Designing a minibinder against a Penicillium peptidase S8/S53 domain-containing protein

The binder covers an exposed strand of this Penicillium peptidase S8/S53 domain-containing protein, along with neighboring loops and a short helix. At the start, the 71-residue binder pairs its second strand with the target's strand and lays a helix alongside. All structures and effects on binding are computed estimates, and none has been tested experimentally.

Target sequence: MSLADLKVGGLYVILQGRQEPPEPNEFYWGLYLHSDSVGGMTYHVVDTGSGLRPEHEYTGGIFNTPLLTGLFRIADITRPLHPFVDRVIRSYDSSLNCPGRSSNSKFWVLNVLALLIQPTATGWLPVNCHNLPILEQEIRDWGNRMSQGRCVYQRPKPIGSSTICGLPEWKTQRELSISLGDLGVGGISIDTKAMEIAEHPIYPPR

Starting binder: MTEESFEIVVVKSEKEADEVVKKTIKDFIKEYKPGYLHELKIIVFLQEMPNNEKNYILVIHTKQTPLSDLL

Backbone model:
Amino acid sequence: MSLADLKVGGLYVILQGRQEPPEPNEFYWGLYLHSDSVGGMTYHVVDTGSGLRPEHEYTGGIFNTPLLTGLFRIADITRPLHPFVDRVIRSYDSSLNCPGRSSNSKFWVLNVLALLIQPTATGWLPVNCHNLPILEQEIRDWGNRMSQGRCVYQRPKPIGSSTICGLPEWKTQRELSISLGDLGVGGISIDTKAMEIAEHPIYPPR
Amino acid sequence: MTEESFEIVVVKSEKEADEVVKKTIKDFIKEYKPGYLHELKIIVFLQEMPNNEKNYILVIHTKQTPLSDLL
């Protein structure tokens, strides 16, 4: 398993063991959004002894994570929507230590997932799951399987995918780009393949 | 002072998606202001669910850049 085996736009739960050898149900939980072919954004909270602290950073080396058990895909987020997902994941950062909020990394991830399984105001559903307790069980059971037997020695660490989340198939149906400059007179270009076409809407002769 | 916005629209049919695209282009042209480069990008994603339901997700990105900033 390598970075090439990750799906660009995939949202993964990171499971890390707490010790060597790993124990069942003993994981640190995090989130990983694989934003491009060379890396992605990790999202963690860490216990400092006096409370939880957010630790979010871009990495090109997710498989170098200490004590990594594996990465478990729960959603596919097209790249233009990554800033929205990033904002939701960070939404508890300023209140991590409020009474009743989150007691550890697992509950923090579950609280974030509780937000991501709700439709946006426009109806888009970031994580397609209707039953968070069953998703939690699926992730935990997968982590336990990857922490046992010969899987303990597997390198690189495994990548899994949720069956509960109903991962959709995505197709780019259509792309178009339009540019308008001064005076509003110019060309409209539609590119069914990809990308912006720079047009010169108005170029008076010289 | 570049201004950007993103809008997400979800519809259930290709016909509805086409109507949103048409309206978006019309509104974009109508809101033209001299002195700016106006850019519109629309990506229409087809999301096919495991039960064969289809969602059309439109990501609409608009950007206005003062022409003075492009020198």

Each mutant is made from, and compared with, the best design so far.

Q: What do K41T, L46P and E48N do to the binder's second strand?

A: They are predicted to be tolerated, with no clear gain, and are not kept. The pose shifts: binder Thr41 meets target Glu175, Pro46 trades a backbone hydrogen bond with target Lys171 for packing on Thr172, and Asn48 bonds to target Asn128 while the salt bridge to Lys171 disappears. Gains and losses may cancel.

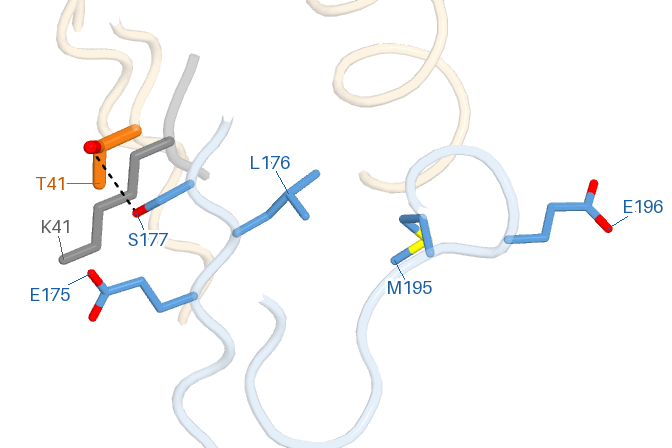
K41T beside target Glu175, Leu176 and Ser177, with the old side chain gray, the new one orange and target residues blue. Dashes in these pictures mark polar contacts in a single prediction; only those that persist from model to model count as bonds in the text.

Q: How do Y36F in the second strand and H61D in the third fare?

A: This mutant ranks higher and is carried forward. Binder residue 36 only grazes target Leu180 and Gly181, with or without its hydroxyl, and residue 61 has no lasting target contact either way. The contacts do not explain the gain.

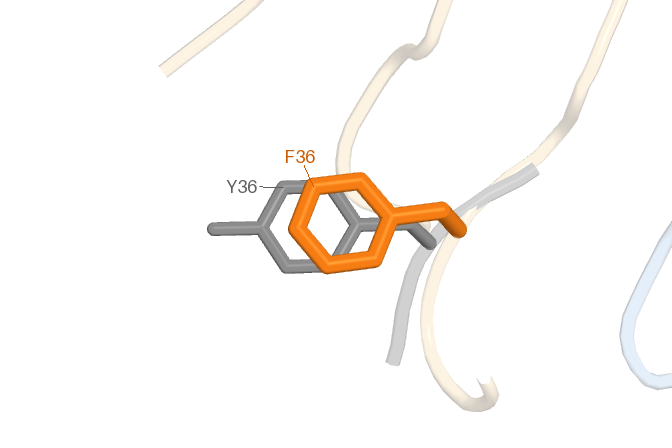
Y36F, with no target residue near enough to be drawn.

Q: What about E39V and L46Q, both in the second strand?

A: The calculation disfavors them. Binder Glu39 lay at the fringe of target Ile178 and Ser179, and Leu46 bonded to target Lys171 through its backbone. The mutant cannot be placed reliably, so the cause is unclear.

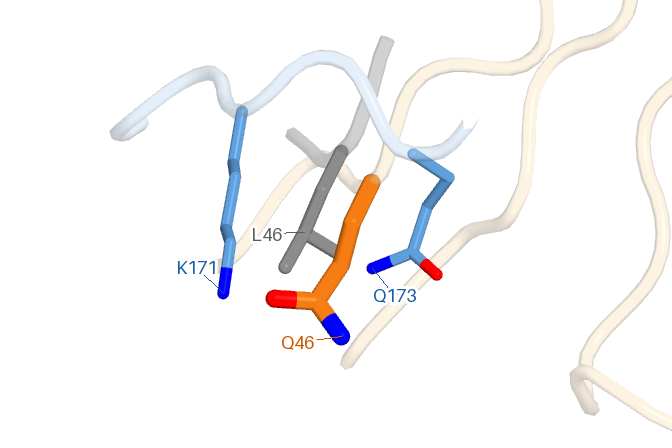
L46Q with target Lys171 and Gln173.

Q: What happens with F6Y, P50N, Y56F and I57T, spread over all three strands?

A: They are predicted to be very damaging, and no dependable pose emerges. Binder Phe6 brushed target Pro80, Pro50 rested on Gly166 and Leu167, Tyr56 on Gln173, and Ile57 on Trp124 and Trp170. More polar side chains at 50 and 57 may suit these greasy neighbors poorly.

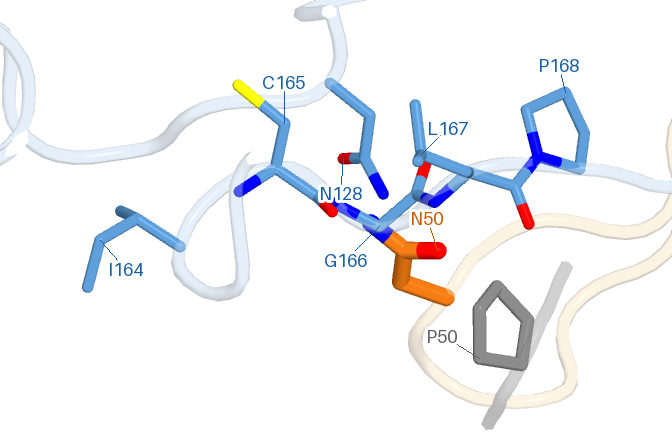
P50N, laid onto the earlier pose, near target Gly166, Leu167 and Pro168.

Q: And Y32V in a loop, with L46K in the second strand?

A: The pair underperforms in silico, leaving the pose uncertain. Valine may be too short to cover target Leu180 and Gly181 as binder Tyr32 did, and lysine could bring a like charge near target Lys171.

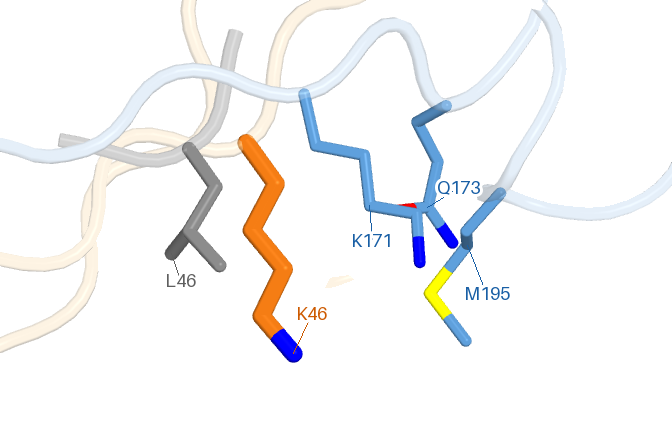
L46K with target Lys171, Gln173 and Met195.

Q: How do the strand swaps F6W, F45Y and L46I compare?

A: They rank lower, with no trustworthy pose. Binder Phe45 sat against target Thr78, Pro80 and Trp170, where an added hydroxyl may fit badly. The bulkier ring at 6 or the branching at 46 could also be responsible.

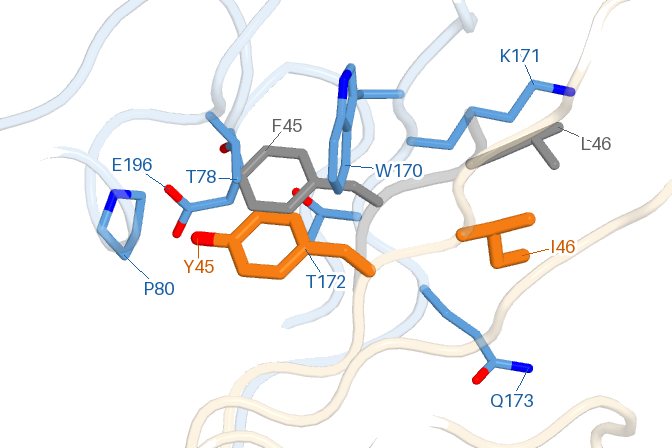
F45Y and L46I near target Thr78, Pro80, Trp170 and Lys171.

Q: What comes of F6V, L46P and I57V, one in each strand?

A: The combination is predicted to be advantageous and becomes the best design so far. In a shifted pose, binder Val6 packs on target Pro80, Pro46 exchanges the backbone bond with Lys171 for contact with Thr172, and Val57 keeps Trp124 but leaves Trp170. Smaller side chains may let the sheet settle differently. L46P also appeared in the neutral first mutant, so it cannot simply take the credit.

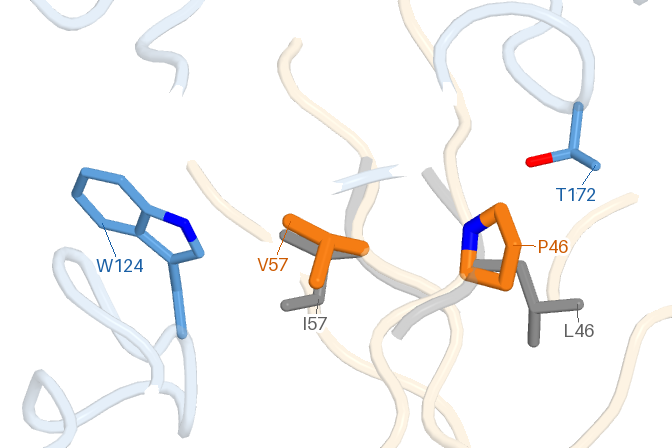
L46P and I57V with target Trp124 and Thr172, the old binder laid onto the new pose.

Q: What is the effect of L40I and F45W in the second strand, plus D61S in the third?

A: This mutant is disfavored. Binder residue 40 keeps its hold on target Ile178, but the larger Trp45 touches Thr78 in place of Trp124, and Ser61 mostly withdraws from Pro80. Binder Ile43 and Val59 both lose target Thr78, perhaps displaced by the tryptophan.

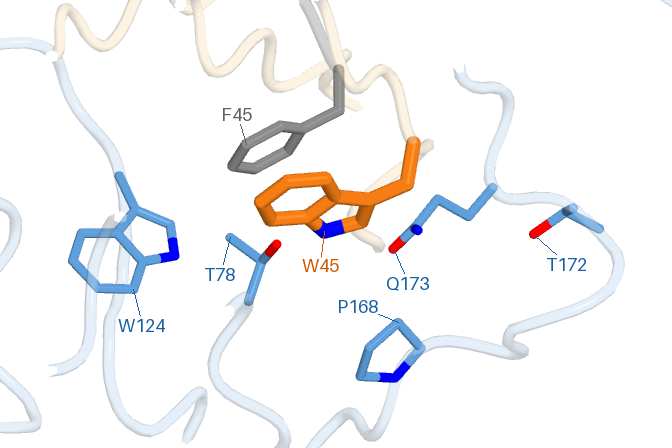
F45W among target Thr78, Trp124 and Gln173.

Q: How does the second strand take F45Y with Q47E?

A: The result ranks lower. Binder Gln47 had hydrogen-bonded to the backbone of target Leu125; in a shifted pose, Glu47 forms a salt bridge with Arg145, while Tyr45 leaves Trp124 for Thr163 and Trp170. The binder's first strand loses target Pro80, Leu81 and Trp124, which the new contacts apparently fail to offset.

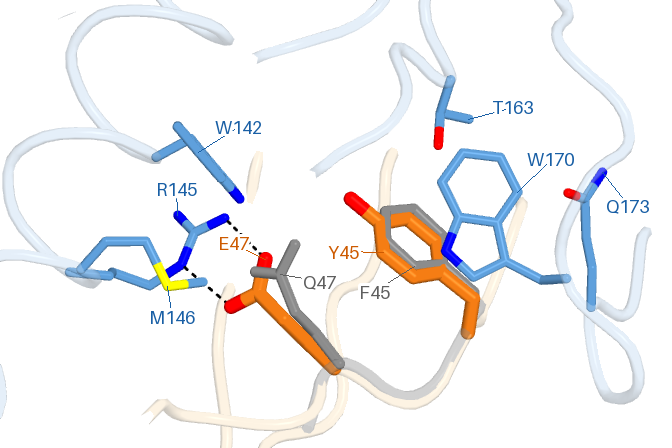
Q47E and F45Y near target Arg145, Met146, Thr163 and Trp170, the old binder laid onto the new pose.

Q: What about L40F and I43V in the second strand, with V57K in the third?

A: They underperform badly, and no reliable pose is found. Binder Leu40 lay on target Ile178, Ile43 spanned Thr78, Pro80, Gln173 and Glu175, and Val57 touched Trp124. Extra bulk, shorter reach and a charge in a nonpolar contact are all plausible causes.

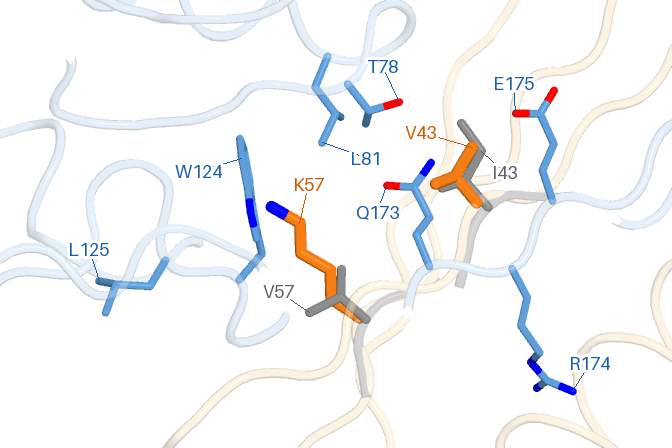
I43V and V57K, laid onto the earlier pose, near target Thr78, Trp124 and Glu175.

Q: Where do the second-strand swaps K41T, E48N and M49A lead?

A: The calculation favors them, and all are kept. Binder Thr41 gives up lysine's salt bridge with target Glu175 but still packs there and hydrogen-bonds to Ser177. Asn48 retains the backbone bond to target Asn128, while Ala49 lets go of Leu125. Threonine suits strands, which may help, though K41T and E48N brought no net gain in the first mutant.

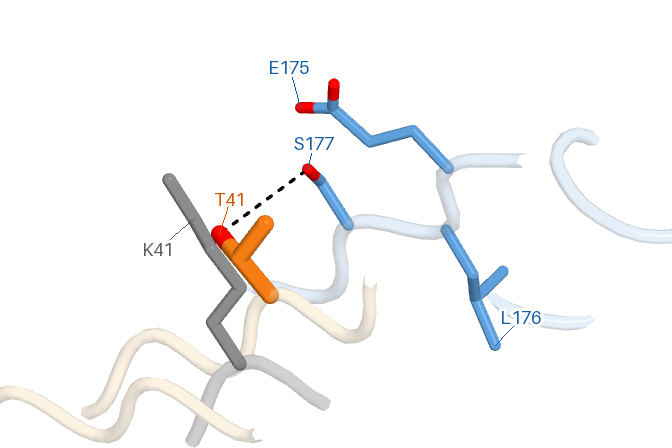
K41T with target Glu175, Leu176 and Ser177.

Q: What follows from I29L in the helix, plus F45Y, Q47M and P50N in the second strand?

A: This mutant ranks far lower. Binder Tyr45 hydrogen-bonds to target Trp124, Asn50 reaches His130, and residue 29 still just skims Leu180. Met47 packs on target Trp124 and Leu125 but cannot make glutamine's hydrogen bond to the Leu125 backbone, a possible source of the drop.

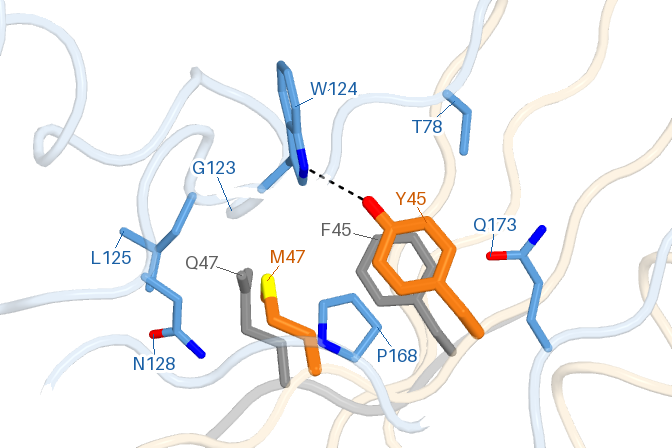
F45Y and Q47M near target Trp124, Leu125, Pro168 and Gln173.

Q: How do I43T and Q47E fare in the same strand?

A: They are predicted to be severely damaging, and the pose is unresolved. Threonine offers less nonpolar surface to target Thr78 and Pro80 than binder Ile43 did. Glutamate lacks the amide donor of Gln47 and may be a poor partner for the target's Leu125 backbone.

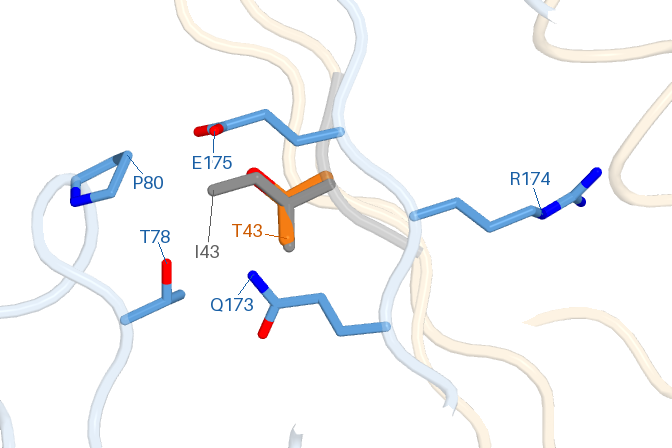
I43T among target Thr78, Pro80, Gln173 and Glu175.

Q: What of Y32H in a loop, with E39Q, A49M and E53K in the strands?

A: This mutant outperforms in silico and is carried forward. Binder His32 stays on target Leu180 but loses the hydrogen bond to Asp182. Gln39 and the restored Met49 make only glancing contact, and Lys53 makes no steady contact. The gain may be indirect: binder Gln47 adds a bond to the backbone of target Gly123 and packs on Trp124, and Asp61 forms a salt bridge with Arg79.

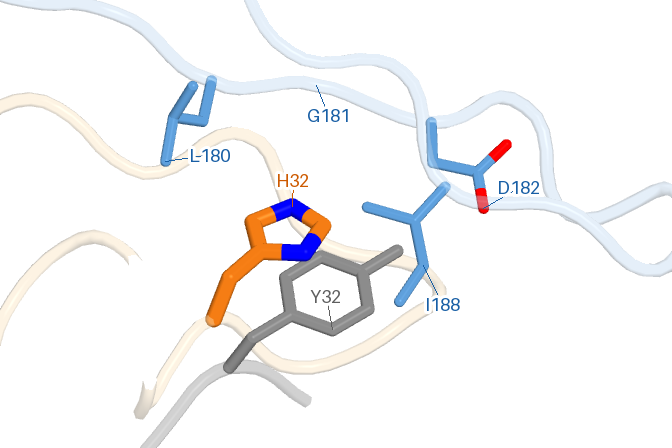
Y32H near target Leu180, Gly181 and Asp182.

Q: What happens with F28Y in the helix, F36M in the second strand and L67F in the tail?

A: The calculation disfavors the set. Binder Tyr28 still covers target Ile178 and Leu180, Met36 stays peripheral, and Phe67 adds Gly181 to its contacts with Asp182 and Leu183. A hydroxyl may be unwelcome on that nonpolar patch, and binder Asp61 loses its salt bridge to target Arg79.

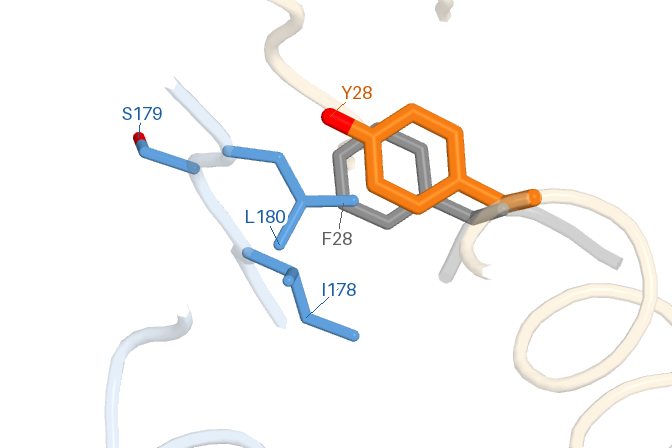
F28Y against target Ile178, Ser179 and Leu180.

Q: And F28W and F36S, with L67M and L71W in the tail?

A: These rank much lower. Binder Trp28 spreads across target Ile178, Ser179 and Leu180, Ser36 hardly reaches Leu180, and Trp71 finds no steady partner. Met67 releases target Asp182 and Leu183, and the salt bridge to Arg79 is lost. The larger ring may not compensate for a loosened tail.

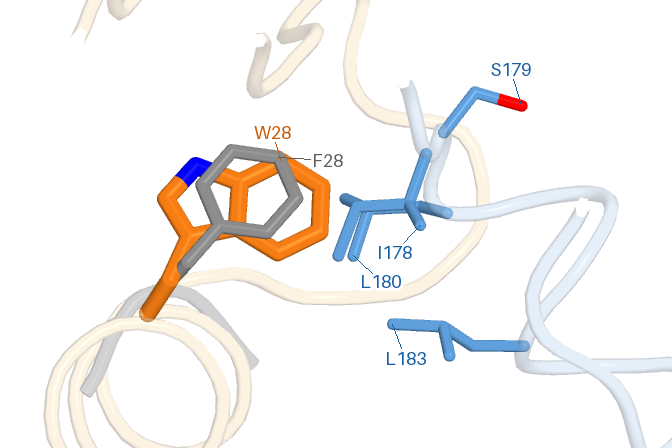
F28W near target Ile178, Leu180 and Leu183, the old binder laid onto the new pose.

The best design overall carries F6V, Y32H, Y36F, E39Q, K41T, L46P, E48N, E53K, I57V and H61D. It ranks far above the start, with a confidently predicted interface.

Final binder: MTEESVEIVVVKSEKEADEVVKKTIKDFIKEHKPGFLHQLTIIVFPQNMPNNKKNYVLVIDTKQTPLSDLL

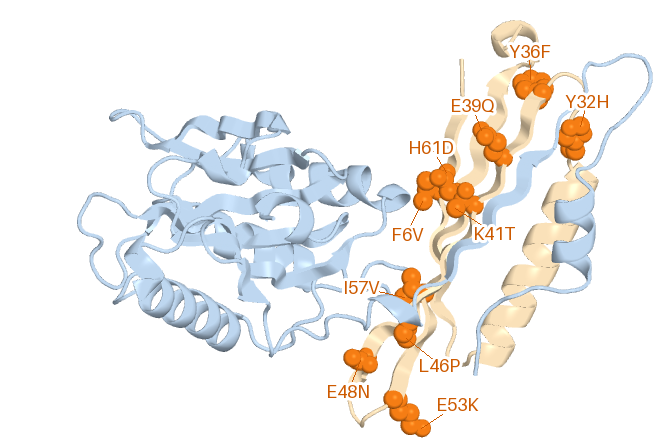
The final complex, with the target pale blue, the binder pale orange and side chains that differ from the start as orange spheres.

For this target, the predictions favor backbone pairing of binder residues 38, 40, 42 and 44 with target Leu180, Ile178, Leu176 and Arg174. Nonpolar side chains flank that pairing: binder Ile25, Phe28 and Ile29 cover target Leu176, Ile178 and Leu180, with Leu67 on Leu183, while Val6, Ile8, Val10, Ile43, Phe45, Val57 and Val59 cover the patch around target Pro80, Leu81 and Trp124. The favored design also has proline at 46 against target Thr172, threonine at 41 for Ser177, glutamine at 47 for the Gly123 and Leu125 backbone, and aspartate at 61 for Arg79.

The predictions argue against larger or more polar rings at binder positions 28 and 45, smaller residues at 43, polar or charged ones at 57, and replacing Gln47 or Pro50. Since every mutant combined several swaps, these preferences are inferences from groups of changes.